The target was a phage associated protein, with the sequence: MTITHVYVVQSRETGDFLYPSDTGDVGHTPFINQAGFFFDRNEAIETALEEIGDNFIVFGFLTEM

The starting nanobody, numbered sequentially along its chain, was: QVQLQESGGGLVQAGGSLRLSCTTSGLTFRPIFDSWFRQAPGEEREFVGAIRWIDGSTDYADSVKGRFTISRDNAKNTFYLQMNSLKTEDTAVYYCAANLTLVRDPNYEPNYWGQGTQVTVSS

Predicted starting complex, target first:
């Protein structure tokens, strides 16, 4: 059990979170408990820019893994 | 799209060693766990071992503890199963797998699977 700093990405336009779909492509889900974790904030930002554009939020928090 | 591909399977004599590789591609999200499973003919697929991304900690099925080791090379997007002191009962198709979602699951249920590689241990 390790406490880890993780990041999730939410579209401000749709309210959906980025997550790994069944094929592993970047998908969108309305449920935060399905959101994909990034372990690096810059990677989260870069992915958000690629998938959403400018209108996103990156949330950082600690969780047990 | 995420793809996992096993390699390194083959025929080996009992007591021998073999190293399997699993190369991943198409990852946007890092796996929480990378794992190995195996399935012998007529049996259910069984957990072999897993490695956690964040700290590299490992867990193994009792049947392989002390004989098998999982490791990871992040620069190559590859993780490995080193199998030592092989026994005929280790004969199976070996699958690599990954879990990319936060799930607290005692059996390491993966989201993504490779196609499998045959390992045959002869006496």
């Amino acid at each position: 059990m390790t406490i880890t700093h993780v990041y999730v990405v939410q579209s401000r336009e749709t309210g959906d979170f980025l997550y790994p779909s069944d094929t592993g492509d970047v998908g969108h889900t309305p449920f935060i408990n399905q959101a994909g974790f990034f372990f690096d904030r810059n990677e989260a930002i870069e992915t958000a820019l690629e998938e959403i554009g400018d209108n996103f939020i990156v949330f950082g928090f600690l969780t047990e893994m | 799209q995420v793809q996992l591909q096993e390699s390194g399977g083959g025929l080996v004599q009992a007591g021998g060693s073999l190293r399997l590789s699993c190369t991943t591609s198409g990852l946007t999200f890092r796996p929480i766990f990378d794992s190995w499973f195996r399935q012998a003919p007529g049996e259910e697929r069984e957990f072999v071992g897993a490695i956690r991304w964040i700290d590299g900690s490992t867990d193994y099925a009792d049947s392989v503890k002390g004989r098998f080791t999982i490791s990871r090379d992040n620069a190559k997007n590859t993780f490995y199963l080193q199998m030592n002191s092989l026994k005929t009962e280790d004969t199976a198709v070996y699958y690599c797998a990954a879990n990319l979602t936060l799930v607290r699951d005692p059996n390491y249920e993966p989201n993504y699977w490779g196609q499998g590689t045959q390992v045959t241990v002869s006496s």

All structures and binding outcomes described here were computed, and none was measured.

The first mutant combined Thr101 to Pro with Arg104 to Val, both in CDR3, and ranked lower than the starting design. Neither molecule could be placed reliably on the target, so there were no contacts to explain the difference. The starting design remained the template, the best design so far and the one on which the next mutant was built.

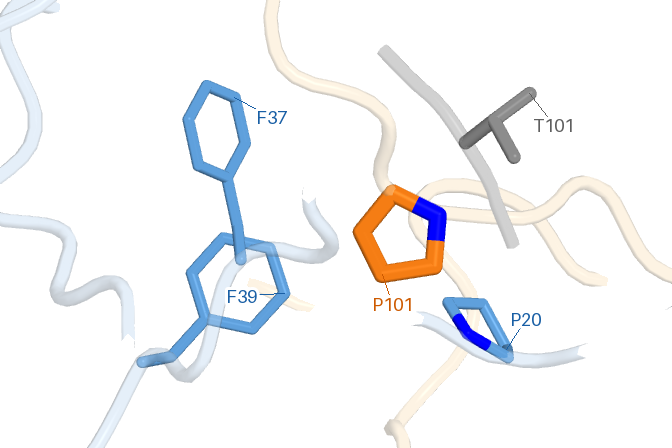
Thr101 to Pro is shown near target Pro20, Phe37 and Phe39, with the old side chain gray, the new one orange and the target residues blue. Only one of the repeated predictions is pictured each time, with dashes for its possible hydrogen bonds; the description keeps to bonds found in a majority of the models.

Pairing Phe29 to Glu in CDR1 with Arg104 to Lys in CDR3 also gave a mutant predicted to bind worse. One substitution traded an aromatic ring for an acid, while the other kept a positive charge. With the binding mode still uncertain, neither could be singled out.

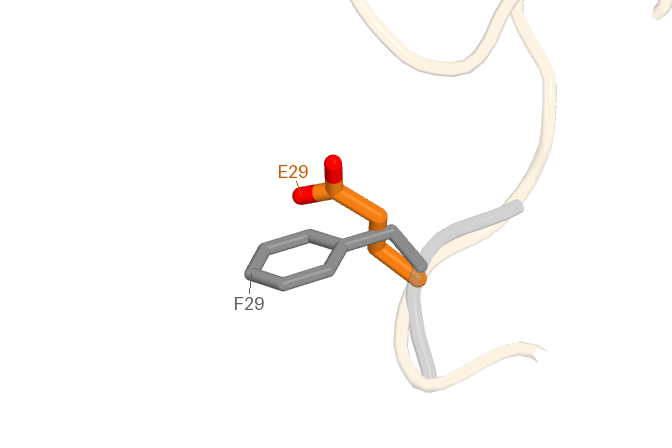
Phe29 to Glu is shown with the old binder laid onto the new pose, with no target residue close enough to draw.

Thr101 to Pro together with Tyr112 to Leu, both in CDR3, ranked far higher and became the template. The nanobody now settled into a defined position. Pro101 lay against target Phe37 and formed a main-chain hydrogen bond with it, whereas Leu112 only grazed target Asp22. Proline may have stiffened the loop in a useful shape, and removing the tyrosine may have relieved crowding. Neither substitution was made alone, however, and the same proline had been part of a lower-ranking pair.

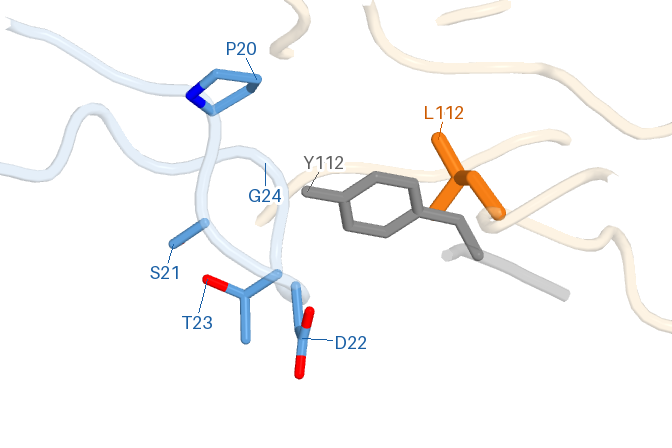
Tyr112 to Leu is shown beside the target stretch from Pro20 to Gly24.

Trp53 to Phe, in CDR2, left the ranking essentially unchanged, and the template kept its tryptophan. Both side chains rested on target Phe39, which suggested that a single aromatic ring could supply most of what the larger indole offered there.

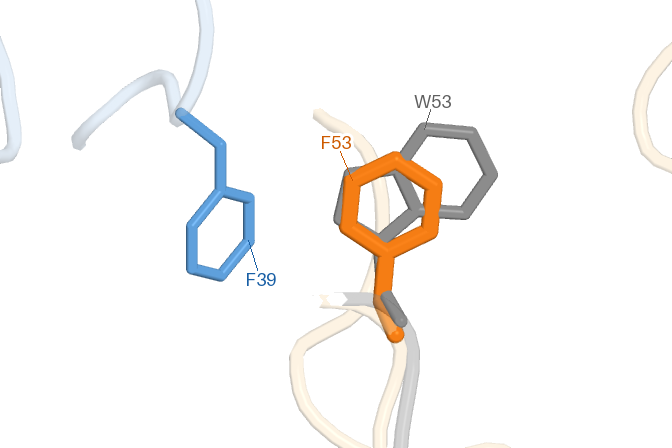
Trp53 to Phe is shown with target Phe39.

A mutant carrying Phe29 to Glu and Pro101 to Phe was predicted to bind far worse. In the template, the binder's Phe29 sat among target Leu18, Tyr19, Pro20, Gly36, Phe37 and Phe38, while Pro101 paired with the backbone of target Phe37. The mutant had no dependable placement. Burying a carboxylate in such a hydrophobic pocket would be costly, though losing the proline could also have contributed.

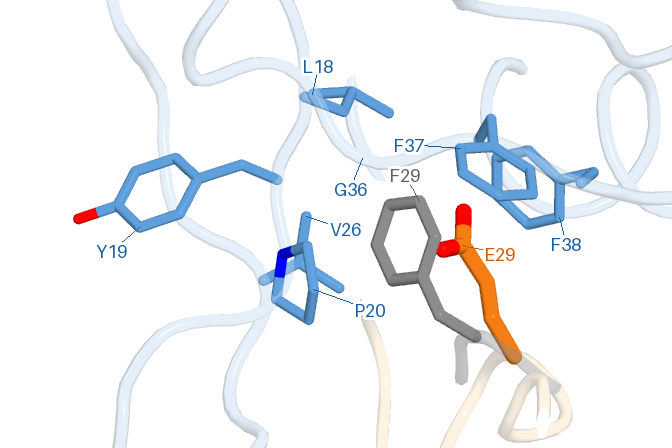
Phe29 to Glu is shown with the mutant laid onto the template's pose, among target residues including Leu18, Tyr19, Pro20, Phe37 and Phe38.

In CDR2, Trp53 to Met with Asp55 to Thr ranked far lower. Met53 still touched target Phe39, and Thr55 lay against target Thr2, which the aspartate had hardly reached. The losses were next door: binder Arg52 gave up its hydrogen bonds to target Thr2 and the backbone of Met65, and binder Ile54 left target Thr4. The pair seemed to have shifted the loop at its neighbours' expense.

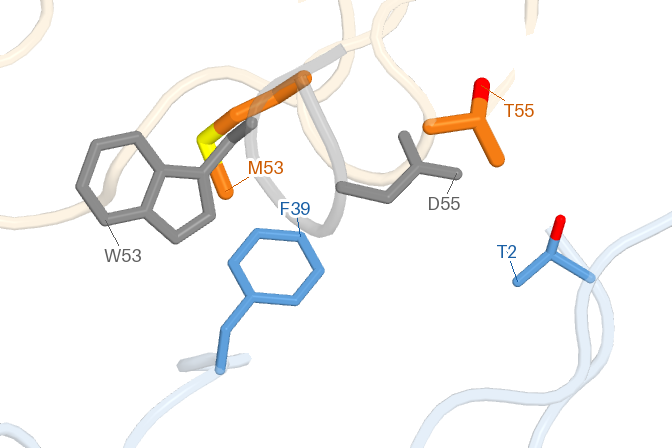
Trp53 to Met and Asp55 to Thr are shown with target Thr2 and Phe39.

Leu102 to Arg, in CDR3, was predicted to bind better and was carried forward into the template. The leucine had simply leaned on target Pro20. Arginine kept that contact, added hydrogen bonds to the backbone of target Pro20 and Ser21, and formed a salt bridge with target Asp22. Binder Leu112 also came to rest on target Thr23. The arginine's aliphatic stem probably stood in for leucine while its charged tip reached polar groups that leucine could not use.

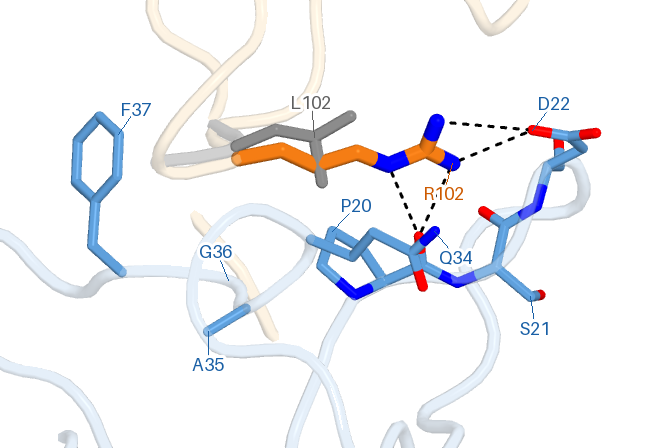
Leu102 to Arg is shown with target Pro20, Ser21, Asp22 and the stretch from Gln34 to Phe37.

On this new template, Phe29 to Val ranked far lower. The ring had been enclosed by target Leu18, Tyr19, Pro20, Val26, Gly36, Phe37 and Phe38, and with valine the nanobody no longer docked convincingly. Hydrophobic character alone was apparently insufficient, presumably because a short, branched side chain left much of the pocket empty.

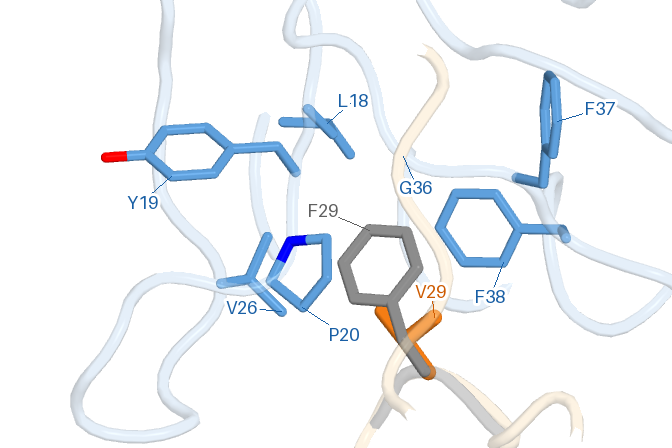
Phe29 to Val is shown among target Leu18, Tyr19, Pro20, Val26, Gly36, Phe37 and Phe38.

Changing Arg52 to Asn in CDR2 lowered the ranking. Arginine had hydrogen-bonded to target Thr2 and the backbone of target Met65, linking the two ends of that chain, but asparagine made no lasting contact. Binder Trp53 and Ile54 also came away from target Phe39 and Thr4, respectively, although binder Ile32 gained a contact with target Met65. The arginine's reach probably helped to hold CDR2 in place.

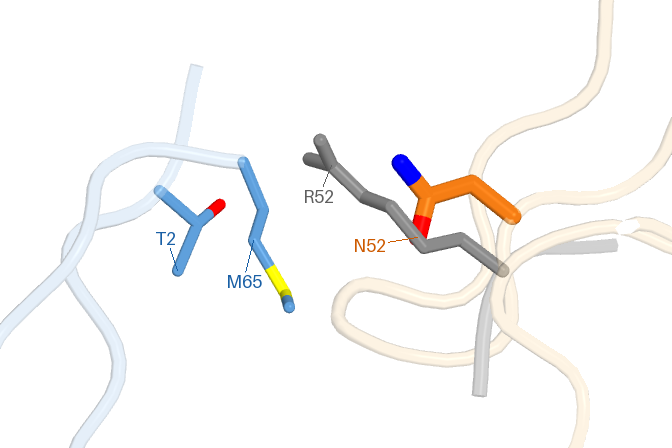
Arg52 to Asn is shown with target Thr2 and Met65.

With Phe29 to Ile, the nanobody was predicted to bind far worse. Isoleucine still touched target Tyr19, Pro20, Val26 and Phe38, but no longer reached Leu18, Gly36 or Phe37. New backbone hydrogen bonds from binder Gln1 to target Asp25 and from binder Val2 to target Thr23 did not compensate. As with valine, the likely problem was that a branched aliphatic group could not fill the space of a flat ring.

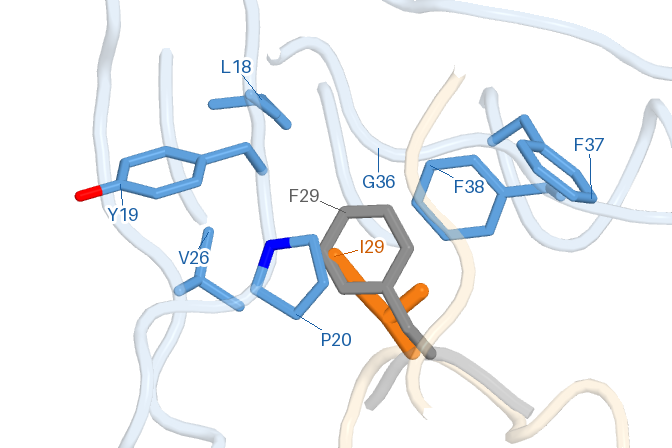
Phe29 to Ile is shown among target Leu18, Tyr19, Pro20, Val26, Gly36, Phe37 and Phe38.

Leu100 to Val, in CDR3, ranked far lower. Both residues lay against target Pro20, so the direct contact did not explain the drop. Elsewhere, binder Ile32 lost target Phe37, while binder Pro101 gained target Phe39 and the backbone of binder Gln1 bonded to target Asp25. The shorter side chain may have changed how the whole nanobody was seated.

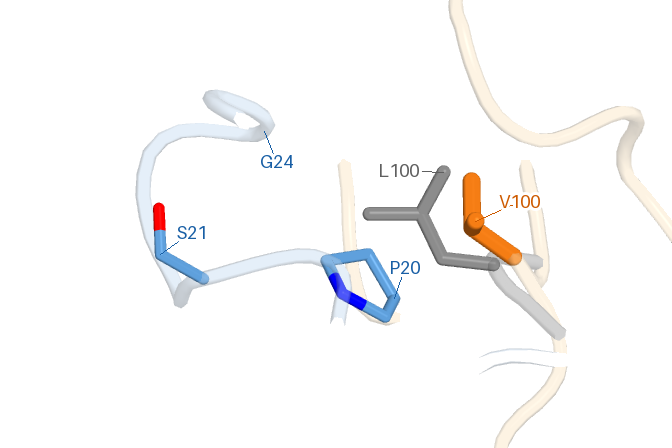
Leu100 to Val is shown with target Pro20, Ser21 and Gly24.

The next mutant joined Ile32 to Thr in CDR1 with Arg102 to Gln in CDR3, and its predicted binding was far worse. Gln102 stayed on target Pro20 and found the backbone of target Gln34, but lacked the salt bridge to Asp22 and the hydrogen bonds to Pro20 and Ser21. Binder Thr32 touched target Phe39 and Met65 as well as the original Phe37. Both the lost charge and a hydroxyl placed among hydrophobic groups were plausible costs, and they could not be separated.

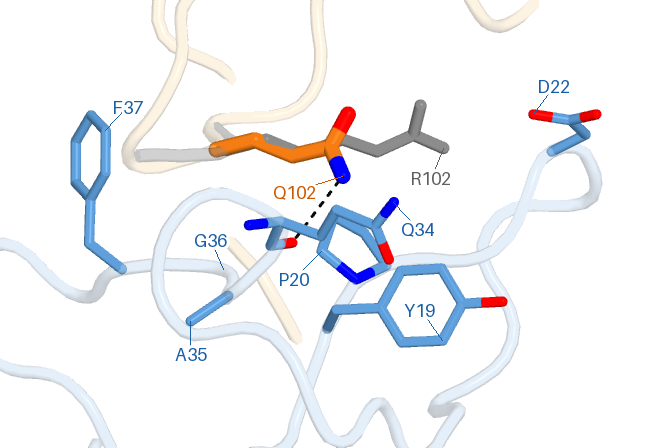
Arg102 to Gln is shown with target Tyr19, Pro20, Asp22 and the stretch from Gln34 to Phe37.

The binder substitution Ile32 to Leu, made alone, also ranked far lower. Leucine kept the contact with target Phe37 and added Phe39 and Met65, so the contacts gave no obvious reason. The exact shape of isoleucine may have mattered here; touching more of the target did not in itself mean a better fit.

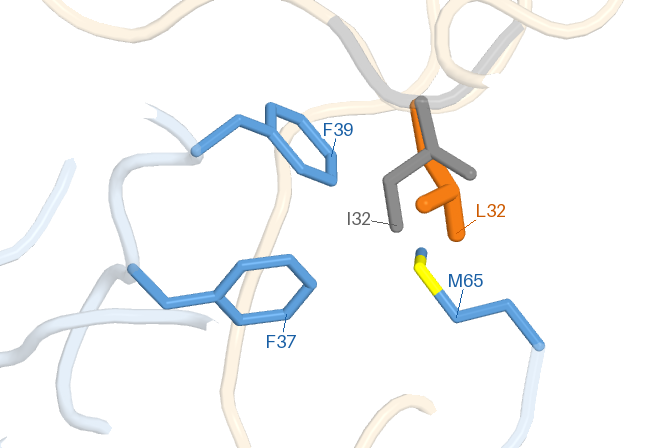
Binder Ile32 to Leu is shown with target Phe37, Phe39 and Met65.

Leu100 to Phe combined with Pro101 to Arg was predicted to bind far worse. Phe100 kept target Pro20 and also reached Gly24, but Arg101 only brushed target Asp22, with none of the proline's packing or main-chain bonding to target Phe37. Binder Arg102 left target Pro20 for Phe37 and the backbone of Asn33 and Ala35, and binder Ile32 lost target Phe37. CDR3 appeared to have rearranged, through either substitution or both.

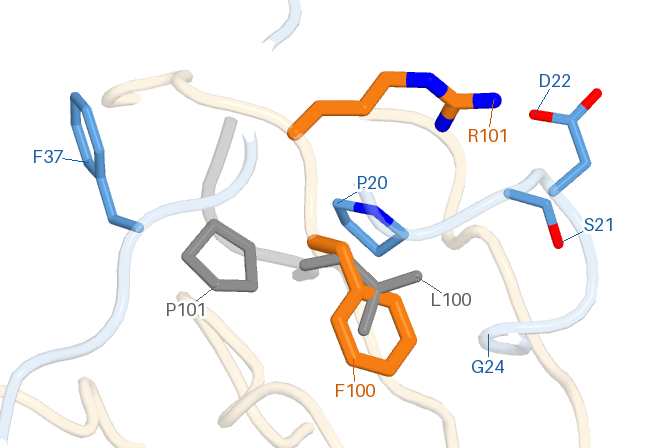
Leu100 to Phe and Pro101 to Arg are shown with target Pro20, Ser21, Asp22, Gly24 and Phe37.

Phe29 to Glu, this time on its own, ranked far lower than the template. The ring's contacts around target Tyr19, Pro20 and Phe38 gave way to a complex with no reliable geometry. The substitution was therefore damaging without any partner, as expected for a charge introduced into a nonpolar pocket that even valine and isoleucine had failed to satisfy.

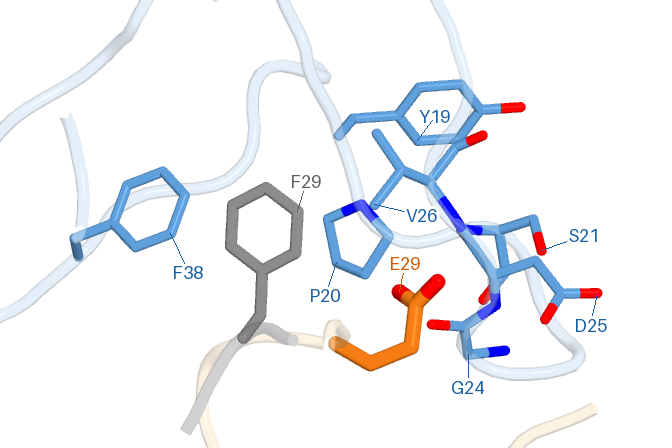
Phe29 to Glu is shown with the mutant laid onto the template's pose, near target residues including Tyr19, Pro20, Val26 and Phe38.

Predicted binding was far worse for Trp53 to Ile in CDR2 with Val103 to Gln in CDR3. Ile53 did not hold the tryptophan's contact with target Phe39. Val103 had nestled against target Asn33, Ala35 and Phe61 and paired with the main chain of Ala35, whereas glutamine touched only target Asn33 and Phe37. Its neighbours Arg102 and Arg104 lost hydrogen bonds to the backbone of target Ser21 and Asn33, respectively. A longer, polar side chain may have lifted this part of CDR3, but the missing ring at position 53 could have shared the blame.

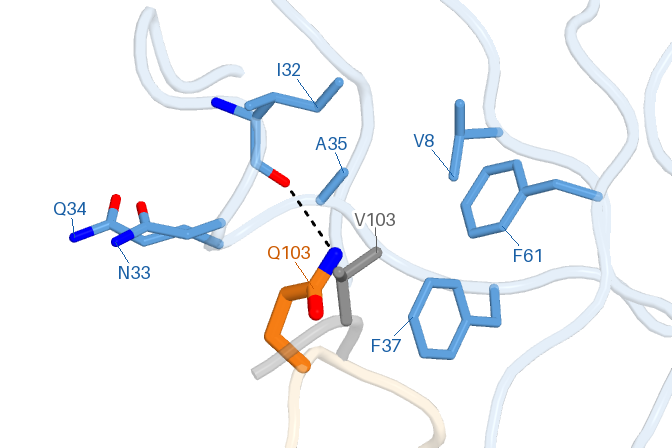
Val103 to Gln is shown with target Val8, Ile32, Asn33, Gln34, Ala35, Phe37 and Phe61.

Pro101 to Ile ranked far lower. Where proline had lain against target Phe37 and bonded to its backbone, isoleucine found no stable partner. Binder Arg102 moved from target Pro20 to the backbone of target Ile32 and Ala35, and the binder's own Ile32 lost target Phe37. A new hydrogen bond from binder Asp55 to target Thr2 did not make up for this. Since isoleucine is also hydrophobic, the result suggested that proline's constrained ring set the shape of the loop.

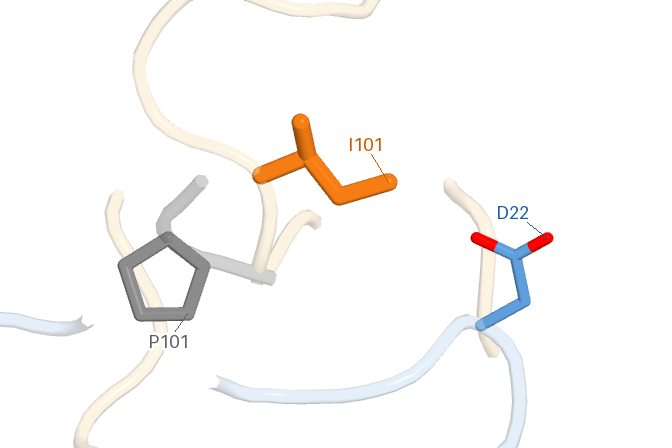
Pro101 to Ile is shown near target Asp22, with the old binder laid onto the new pose.

The best design overall carried Thr101 to Pro, Leu102 to Arg and Tyr112 to Leu. It ranked far higher than the starting nanobody, and its interface was predicted with moderate confidence.

Its sequence was: QVQLQESGGGLVQAGGSLRLSCTTSGLTFRPIFDSWFRQAPGEEREFVGAIRWIDGSTDYADSVKGRFTISRDNAKNTFYLQMNSLKTEDTAVYYCAANLPRVRDPNYEPNLWGQGTQVTVSS

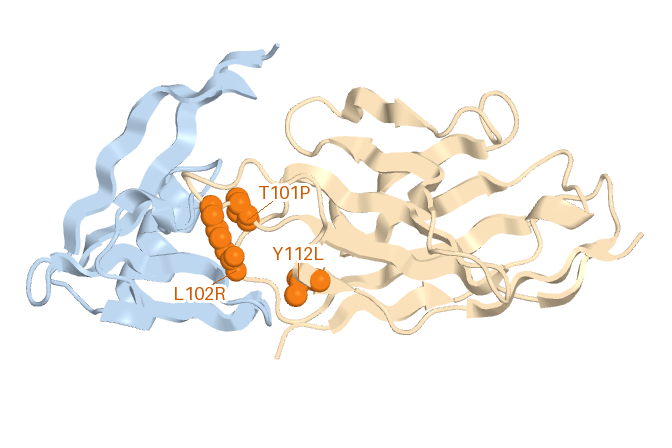
The whole final complex is shown with the target pale blue, the binder pale orange and the side chains that differ from the start as orange spheres.

Against this target, the predictions favored an aromatic anchor in CDR1 and a CDR3 shaped to pair with the target's main chain. Binder Phe29 filled the pocket lined by target Leu18 to Pro20, Val26 and Gly36 to Phe38. Binder Pro101, Val103 and Arg104 made backbone hydrogen bonds with target Phe37, Ala35 and Asn33, respectively, an arrangement that seemed to need proline at 101 and, less certainly, a compact nonpolar residue at 103. Position 102 did best with a long, positive side chain able to cover target Pro20 and reach Asp22. Leucine was preferred at binder position 100 and isoleucine at 32, while the contribution of Leu112 was never isolated.

In CDR2, the predictions favored a long hydrogen-bond donor at 52, reaching target Thr2 and Met65, and accepted either tryptophan or phenylalanine at 53 against target Phe39. The packing of binder Ile54 and a salt bridge from binder Arg30 to target Glu43 also belonged to the modelled interface, though neither residue was varied. The changes to avoid were a charged or smaller aliphatic residue at 29, replacement of Pro101, shortening of Arg52, and even seemingly conservative swaps at 32 and 100, where the models appeared to depend on side-chain shape as well as hydrophobicity.